# Tuning a nanobody against a YCII-related protein

The target was a YCII-related domain-containing protein from an Anaerolineae bacterium.

Target sequence: MYVINYTPGAAWIAGQSISDQPLMEHSSYLQQLFDEQRLLFAGPFLDNAGGMAIISVQNEVEAQAIVNCDPAVVNQIFQASLHPWLTLFDSHAGKSLKSRSANEA

Starting nanobody, numbered sequentially along its chain: QVQLQESGGGLEQAGDSLRLSCAASGLTFSNYISGWFRQAPGKEREFVAYIVSTSGSTYYTNSVKGRFTISRDNAKNTVYLQMNSLKPEDTAVYYCARRDIWGLPEDEKSYQYWGQGTQVTVSS

Predicted complex (target, then binder):
């Protein structure tokens, strides 16, 4: 698994929250990754620091390609760092997908 | 452009139930946060609840937790607010709003699209 950490990039509108950034293409891109089962979690930090995504892909080359094709990264609204990640604590371990859909998604 | 229309408001007694609907029309999309806000007479508009379209995650302001339920029907492009155990302090104009999923969901200034509002009046 890989973590993408998003922070404000060069085209981030200064002095404005994440809500004021033109991120519609980014949202559509994440939906595509989710439909392809390559995105596990994504969302904004509620303190306006940016956001993160957790992706499930085979290798770092594939993960880096996901970052490089992200419209928010291409348009410099975000800058991104990519980190291979090992889950050590998982409260969802052994839970069904039904328990995830209502309360954990 | 997305256009939002609330319906289902009215006059109710304390303890009654009411369901509000928010129908979206125009350019439809599946990636949104939808929120309900309310404004009592002489008060600032306040956050009530939101739903994240992609995950189905919901959040409620403390005064409505356990009484109100937000839900969605993506096939009808409609969001609902089920209001149970109504109280006189729930009296307000209720607005639905919608925004990009990467927004801050409790901040009314972050919402791009707004309905015209529907009046809910709860008598004691």
């Amino acid at each position: 698994m890989y973590v993408i950490n998003y922070t404000p990039g060069a085209a981030w509108i200064a002095g404005q929250s994440i809500s004021d950034q033109p991120l519609m293409e980014h949202s559509s891109y994440l939906q595509q990754l989710f439909d392809e089962q390559r995105l596990l979690f994504a969302g904004p930090f509620l303190d306006n620091a940016g956001g993160m995504a957790i992706i499930s892909v085979q290798n770092e080359v594939e993960a880096q390609a996901i970052v490089n094709c992200d419209p928010a990264v291409v348009n410099q609204i975000f800058q991104a760092s990519l980190h291979p990640w090992l889950t050590l604590f998982d409260s969802h371990a052994g839970k069904s997908l039904k328990s995830r859909s209502a309360n954990e998604a | 452009q997305v256009q939002l229309q609330e319906s289902g408001g009215g006059l109710e007694q304390a303890g009654d139930s009411l369901r509000l609907s928010c129908a979206a029309s125009g350019l439809t999309f599946s990636n949104y946060i939808s929120g309900w806000f309310r404004q009592a007479p002489g008060k600032e508009r306040e956050f009530v609840a939101y739903i994240v379209s992609t995950s189905g995650s919901t959040y409620y302001t403390n005064s409505v937790k356990g009484r109100f339920t937000i839900s969605r029907d993506n096939a009808k492009n409609t969001v609902y607010l089920q209001m149970n155990s109504l109280k006189p302090e729930d009296t307000a104009v209720y607005y639905c709003a919608r925004r990009d999923i990467w927004g801050l969901p409790e901040d009314e200034k972050s919402y791009q699209y707004w309905g015209q509002g529907t009046q809910v009046t709860v008598s004691s």

All structures and binding effects described here were predicted by computer, and none was measured in a laboratory.

## 1. Gly103Asp

Gly103, in the binder's CDR3 loop, grazed target Ser19 and Pro44. Next to the template (the best design so far, here the starting nanobody), the Gly103Asp variant was predicted to bind worse. It had no reliable placement on the target, perhaps because this spot needs glycine's small size or backbone freedom.

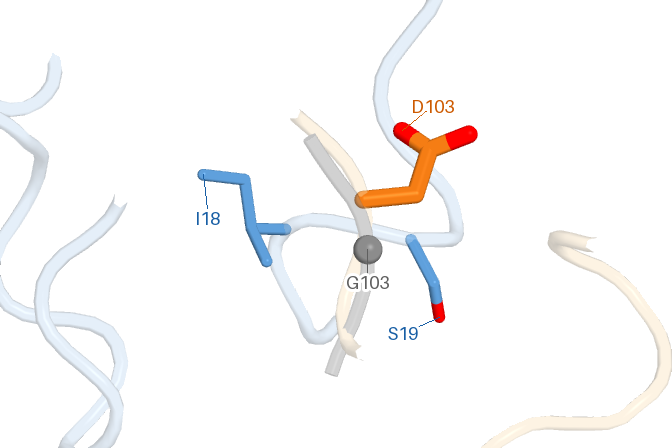
Gly103Asp near target Ile18 and Ser19, with the old residue in gray, the new in orange and the target's in blue. Dashes in these pictures mark polar contacts in a single prediction; the description keeps to bonds found in a majority of the models.

## 2. Thr54Ser/Leu104Gly

Thr54 in CDR2 brushed target Gln31, while Leu104 in CDR3 rested against target Ile18 and Leu46 and made a backbone hydrogen bond to Ser19. It would seem that Thr54Ser/Leu104Gly left predicted affinity lower. No dependable complex emerged. Losing leucine's hydrophobic contacts was the likelier cause, though the swaps were not tested separately.

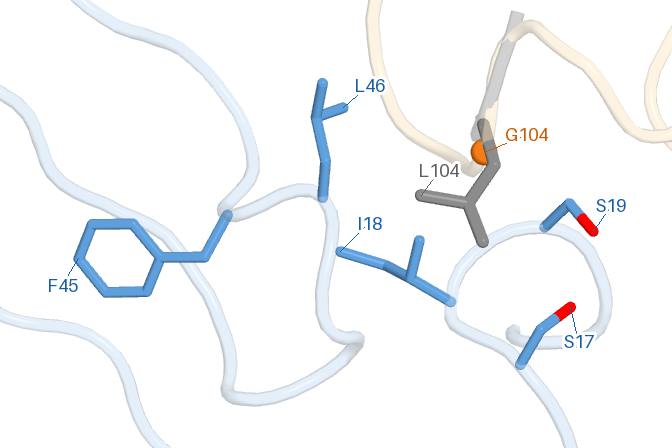
Leu104Gly with target Ile18, Ser19 and Leu46.

## 3. Gly103Arg

The binder's Gly103, lightly touching target Ser19 and Pro44, next became arginine. The binder bearing Gly103Arg underperformed the template in the predictions, and its position was uncertain. With both charges now disfavored, size or backbone shape looked a better explanation than electrostatics.

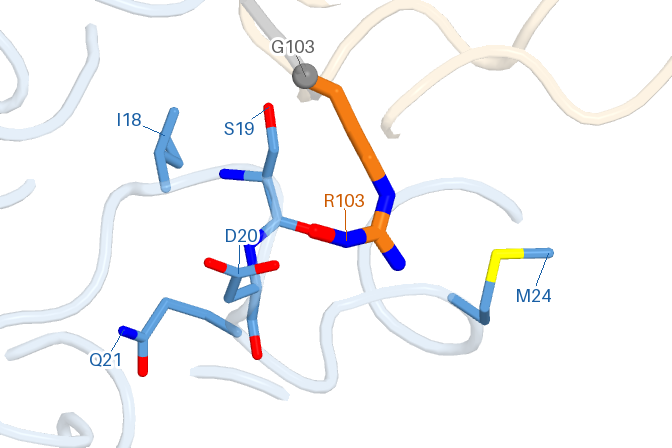
Gly103Arg with target Ile18, Ser19, Asp20, Gln21 and Met24.

## 4. Ser55Val/Leu104Arg

Ser55 in CDR2 had no lasting target contact, whereas binder Leu104 lay against target Ile18 and Leu46. Owing to Ser55Val/Leu104Arg, the modelled complex weakened. Its geometry was unclear, but a charged arginine would plausibly suit those two greasy side chains poorly.

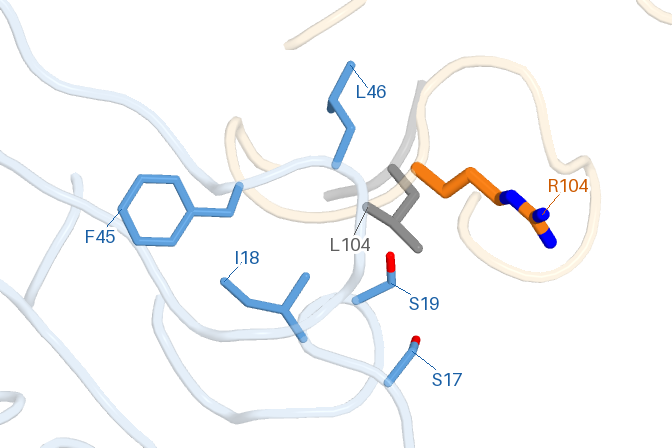
Leu104Arg, laid onto the template's pose, with target Ile18, Ser19 and Leu46.

## 5. Ser57Thr/Arg99Leu/Pro105Thr

Ser57 in CDR2 made no consistent contact. In CDR3, Arg99 leaned on target Ser19 and Pro105 skimmed target Leu46. Put simply, Ser57Thr/Arg99Leu/Pro105Thr was predicted to make the binder stick less tightly. Without a trustworthy structure, the loss could not be assigned to any one swap.

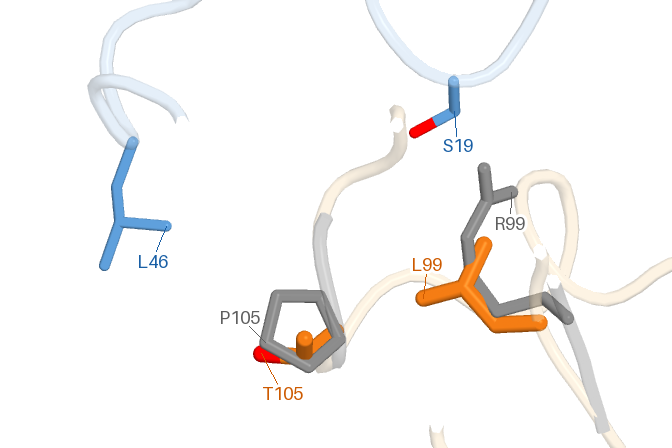
Arg99Leu and Pro105Thr, laid onto the template's pose, with target Ser19 and Leu46.

## 6. Pro105Leu

Here the binder's Pro105, at the edge of target Leu46, changed alone. Next to the template, the Pro105Leu variant was predicted to bind worse, and it could not be placed reliably. Leucine offers more hydrophobic surface, but proline's ring restrains the backbone, which may have mattered more for the loop's shape.

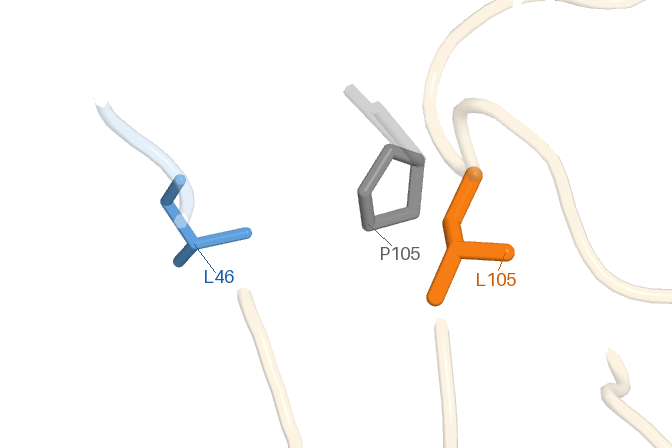
Pro105Leu beside target Leu46.

## 7. Ser55Pro

Proline replaced the binder's Ser55, which had no regular partner on the target. It would seem that Ser55Pro left predicted affinity about where it was. Proline found no partner either, which probably explains the indifference, and the swap was not kept.

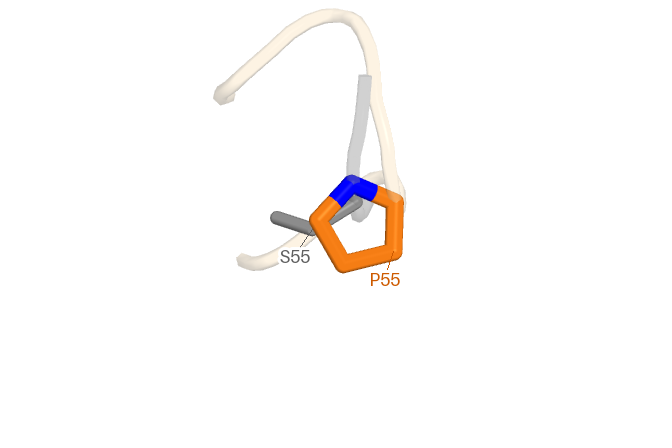
Ser55Pro, with the old binder laid onto the new pose and no target residue close enough to draw.

## 8. Leu104Phe/Ser110Asn

Binder Leu104 nestled against target Ile18 and Leu46, and Ser110, also in CDR3, just reached target Ser19. The binder bearing Leu104Phe/Ser110Asn was computed to underperform the template. No clear binding mode appeared. Phenylalanine is also hydrophobic, so shape may count at position 104, although Ser110Asn could have contributed.

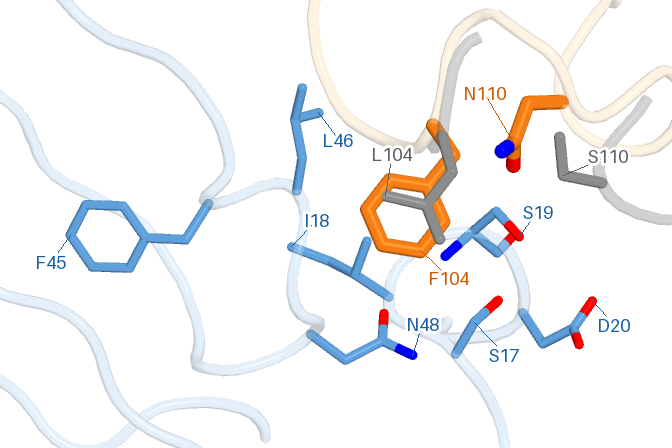
Leu104Phe and Ser110Asn with target Ile18, Ser19, Asp20 and Leu46.

## 9. Ser55Asn/Asp100Tyr/Gly103Asn

In the binder, Ser55 lacked a stable contact, Asp100 in CDR3 brushed target Ser27, and Gly103 grazed target Ser19 and Pro44. With Ser55Asn/Asp100Tyr/Gly103Asn, the predicted complex weakened. Its arrangement was uncertain, and the glycine swap was the natural suspect, given the earlier single swaps there.

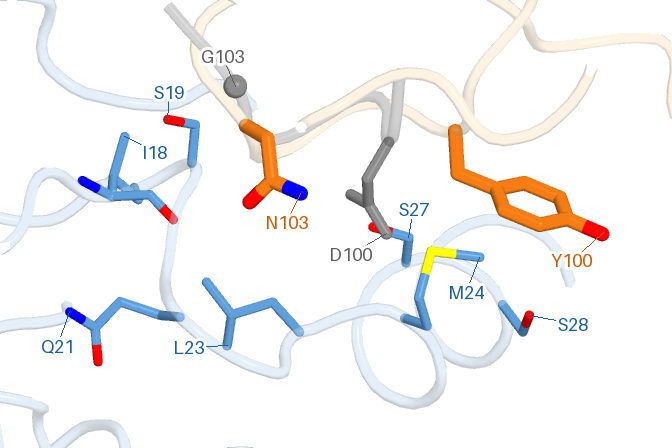
Gly103Asn and Asp100Tyr with target Ile18, Ser19, Met24 and Ser27.

## 10. Asp100Asn

Binder Asp100, in slight contact with target Ser27, became its neutral counterpart. Put simply, Asp100Asn was predicted to make the binder stick more tightly, and this variant became the template. Asn100 still only brushed target Ser27, but binder Asp107 now settled against target Ser19. Removing a charge while keeping the shape may have helped CDR3 seat itself.

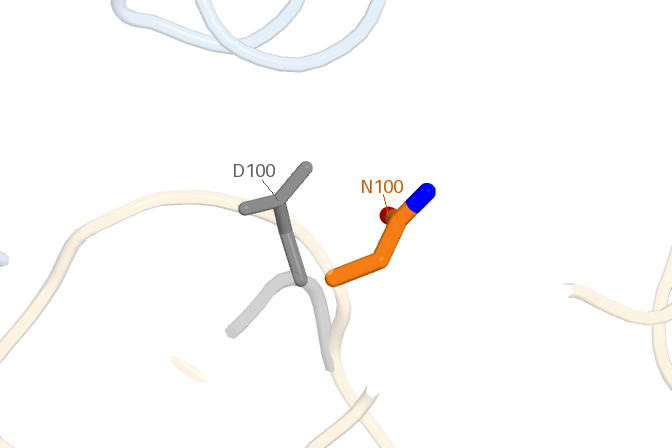
Asp100Asn, with the old binder laid onto the new pose and no target residue close enough to draw.

## 11. Ile101Met/Gly103Arg/Leu104Asp

In CDR3, Ile101 lay against target Met24 and Ser27, Gly103 skimmed target Ile18, Ser19 and Pro44, and Leu104 covered target Ile18 and Leu46. Next to the new template, the Ile101Met/Gly103Arg/Leu104Asp variant was predicted to bind far worse. It had no convincing placement, plausibly because it combined an already disfavored glycine swap with a charge facing a hydrophobic patch.

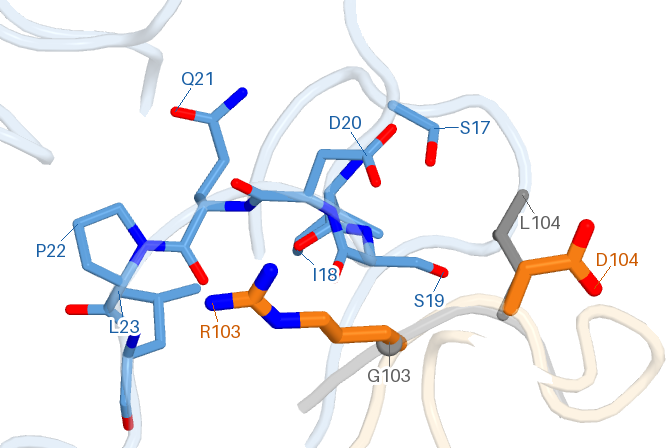
Leu104Asp and Gly103Arg, laid onto the template's pose, with target residues Ser17 through Leu23.

## 12. Ile101Trp/Leu104Lys

Binder Ile101 contacted target Met24 and Ser27, while binder Leu104 met target Ile18 and Leu46. It would seem that Ile101Trp/Leu104Lys left predicted affinity far lower. The new contacts could not be established. Lysine probably suited the hydrophobic patch poorly, and tryptophan's bulk may have added to the cost.

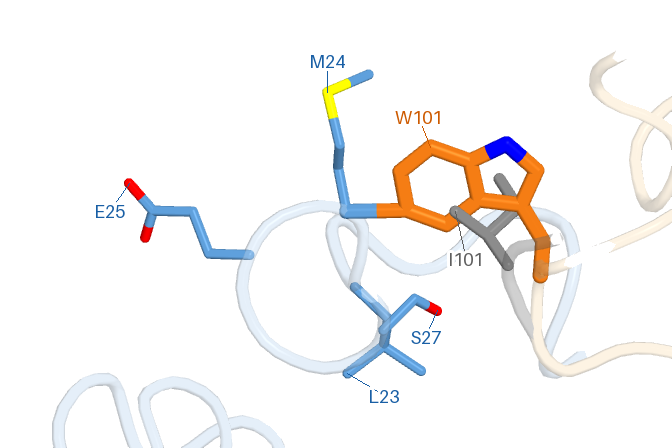
Ile101Trp with target Leu23, Met24, Glu25 and Ser27.

## 13. Ser30Asn/Gly103Ser/Ser110Val

Ser30 in CDR1 had no persistent contact. Binder Gly103 and Ser110 both grazed target Ser19, with the glycine also reaching target Ile18 and Pro44. The binder bearing Ser30Asn/Gly103Ser/Ser110Val fell far short of the template in the predictions and found no dependable fit. Even serine may be too much at position 103, though the accompanying swaps cloud that reading.

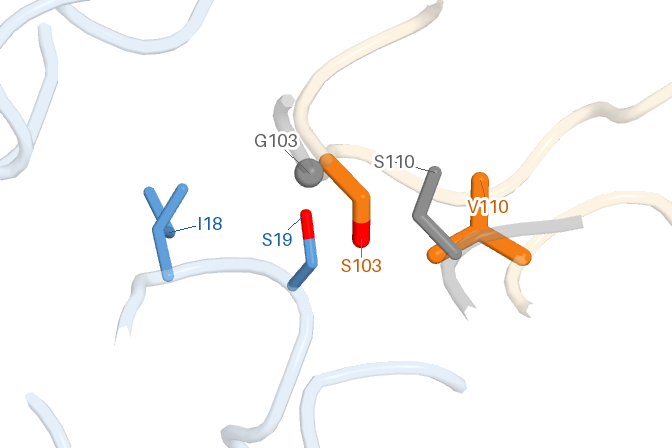
Gly103Ser and Ser110Val with target Ile18 and Ser19.

## 14. Ile33Val/Ile101Asn/Asp107Glu

Ile33 in CDR1 made no lasting contact. In CDR3, Ile101 rested on target Met24 and Ser27, and Asp107 on target Ser19. Owing to Ile33Val/Ile101Asn/Asp107Glu, the modelled complex strengthened, and all three swaps joined the template.

Glu107 hydrogen-bonded to target Ser17 and Ser19, and binder Lys109 came to rest against target Ser19 and Asp20. Binder Val33 remained unengaged, while Asn101 touched the isoleucine's former partners only lightly. Glutamate's longer reach is an appealing explanation, but no variant isolated it.

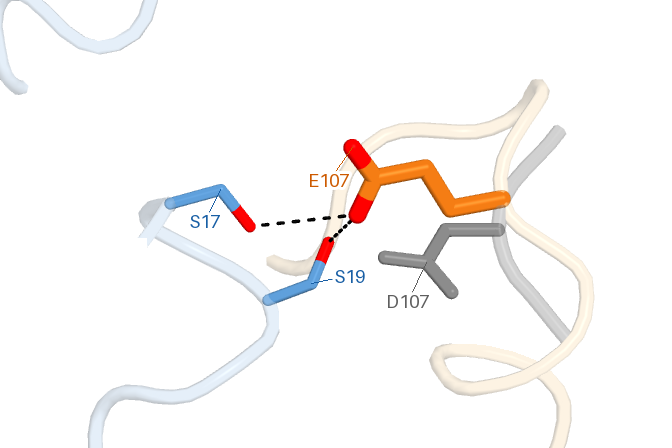
Asp107Glu with target Ser17 and Ser19.

## 15. Trp102Met/Leu104Tyr/Pro105Ala

Trp102 in CDR3 sat among target Tyr6, His26, Leu30, Ala42, Gly43, Pro44, Gly51 and Phe78. Binder Leu104 met target Ile18 and shared target Leu46 with binder Pro105. Put simply, Trp102Met/Leu104Tyr/Pro105Ala was predicted to make the binder stick far less tightly. No credible complex emerged. Methionine probably could not fill the space that tryptophan's broad rings occupied between helix and strands, though all three swaps may have hurt.

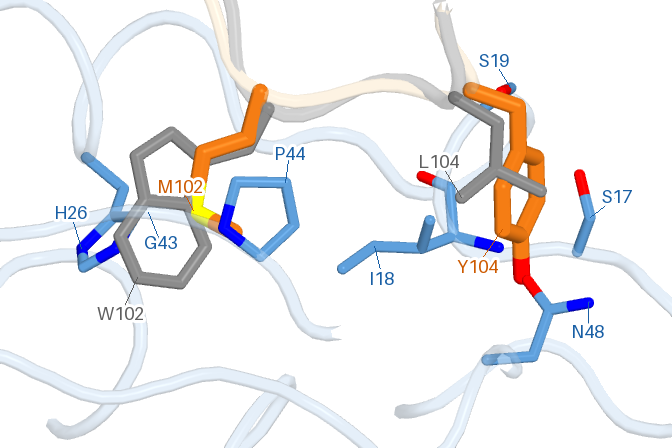
Trp102Met and Leu104Tyr, laid onto the template's pose, with target Ile18, His26, Gly43 and Pro44.

## 16. Phe29Ser

Phe29 in CDR1 had no steady hold on the target. Next to the template, the Phe29Ser variant was predicted to bind about equally well, and it was not carried forward. Ser29 did form a hydrogen bond to target Gln31, but such bonds can gain little when they merely replace bonds to water.

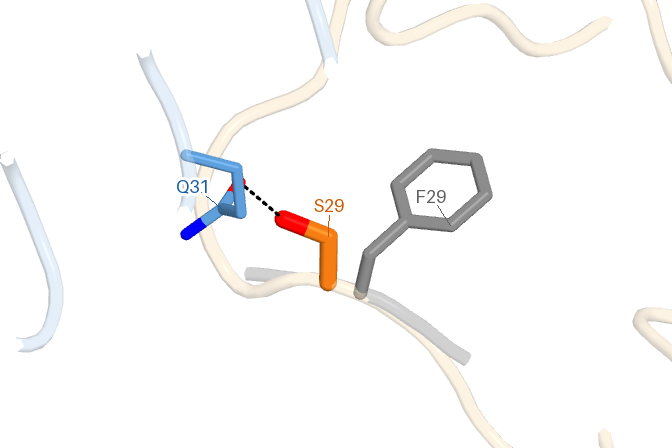
Phe29Ser beside target Gln31.

## 17. Asn100Gln/Gly103Asn

Binder Asn100 brushed target Ser27, and binder Gly103 lay lightly against target Ile18, Ser19 and Pro44. It would seem that Asn100Gln/Gly103Asn left predicted affinity much lower. The binding geometry was unresolved. The result matched every other loss of this glycine, so it said little about glutamine.

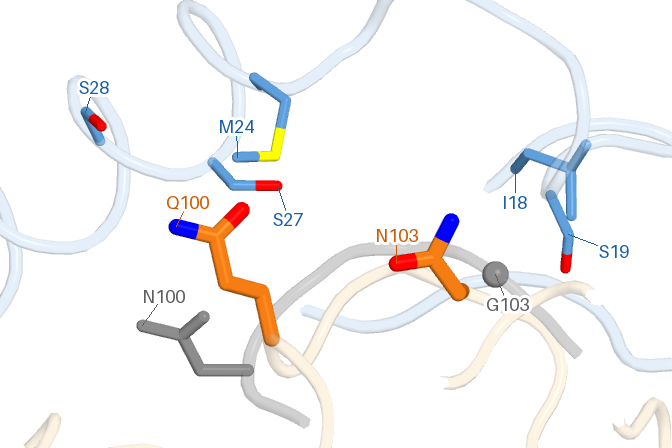
Gly103Asn and Asn100Gln with target Ile18, Ser19, Met24 and Ser27.

## 18. Asn31Phe

Asn31 in CDR1 hydrogen-bonded to target Gln31 and leaned on target Phe34. The binder bearing Asn31Phe was predicted to underperform the template.

Phe31 made a backbone hydrogen bond to target Gln31 but did not settle against Phe34. Elsewhere, binder Ser30, Thr54 and Asn101 gained contacts with target Gln31, Phe34 and Met24, respectively. The contacts therefore do not readily explain the decline, though the small polar amide may simply have fitted better.

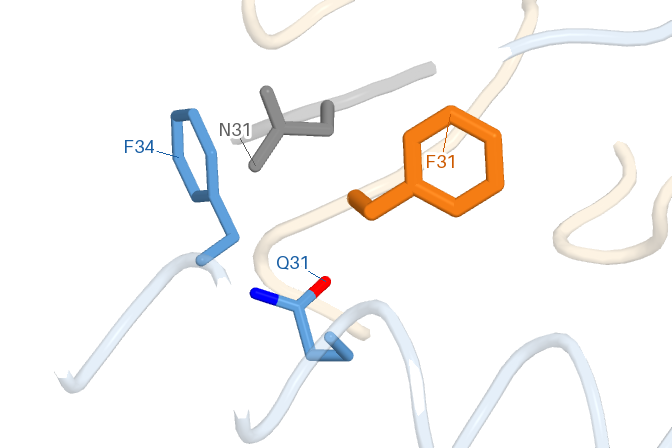
Asn31Phe with target Gln31 and Phe34.

## 19. Arg99Tyr/Ser110Ala

By now binder Arg99 had no consistent target contact, and binder Ser110 only grazed target Ser19. Owing to Arg99Tyr/Ser110Ala, the predicted complex strengthened, and both swaps were kept.

Neither new residue gained contacts. Instead, binder Asn101 pressed against target Met24 and hydrogen-bonded to Ser27, while binder Asn31 lost its contact with target Phe34. The benefit was probably an indirect adjustment of CDR3, caused by either swap or both.

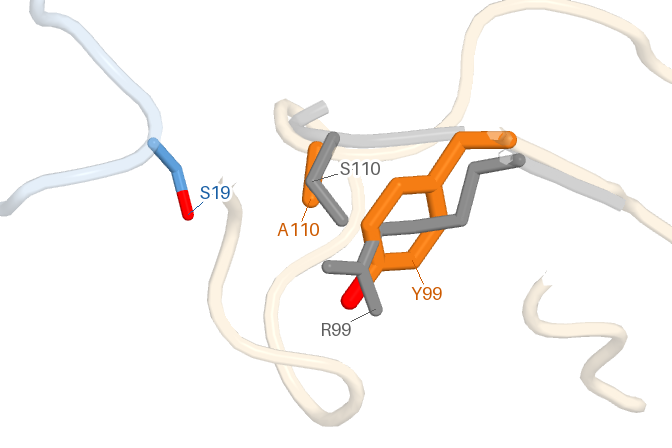
Ser110Ala and Arg99Tyr with target Ser19.

## What this target wants from a binder

The best design was variant 19, carrying Ile33Val/Arg99Tyr/Asp100Asn/Ile101Asn/Asp107Glu/Ser110Ala. It was predicted to bind far better than the starting nanobody, with moderate confidence in its modelled interface.

Final sequence: QVQLQESGGGLEQAGDSLRLSCAASGLTFSNYVSGWFRQAPGKEREFVAYIVSTSGSTYYTNSVKGRFTISRDNAKNTVYLQMNSLKPEDTAVYYCARYNNWGLPEEEKAYQYWGQGTQVTVSS

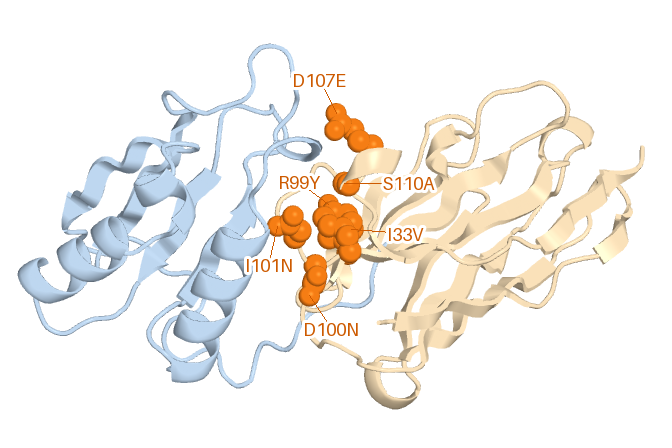
The final complex, with the target in pale blue, the binder in pale orange and side chains that differ from the start as orange spheres.

The predictions favor an intact CDR3 core. That means a large aromatic Trp102 among target Tyr6, His26, Leu30, Pro44 and Phe78, followed by a tiny Gly103. Next come an aliphatic Leu104 against target Ile18, Leu46 and Asn48, with its backbone bond to Ser19, and a rigid Pro105 against target Leu46.

Around that core, they favor polar partners: binder Glu107 for target Ser17 and Ser19, binder Lys109 for a salt bridge to target Asp20, binder Asn101 for target Ser27, and binder Asn31 for target Gln31. The binder's Asn101 and Gln112 also rest against target Met24. Neutral asparagine is preferred to aspartate at binder position 100, the only gain traced to a single swap.

The predictions argue against replacing the binder's Gly103 or Pro105, or putting phenylalanine at position 31. Every variant that altered its Trp102 or Leu104 also fared worse, although those swaps always came with others. The predicted gains came from keeping the core and adjusting the residues around it.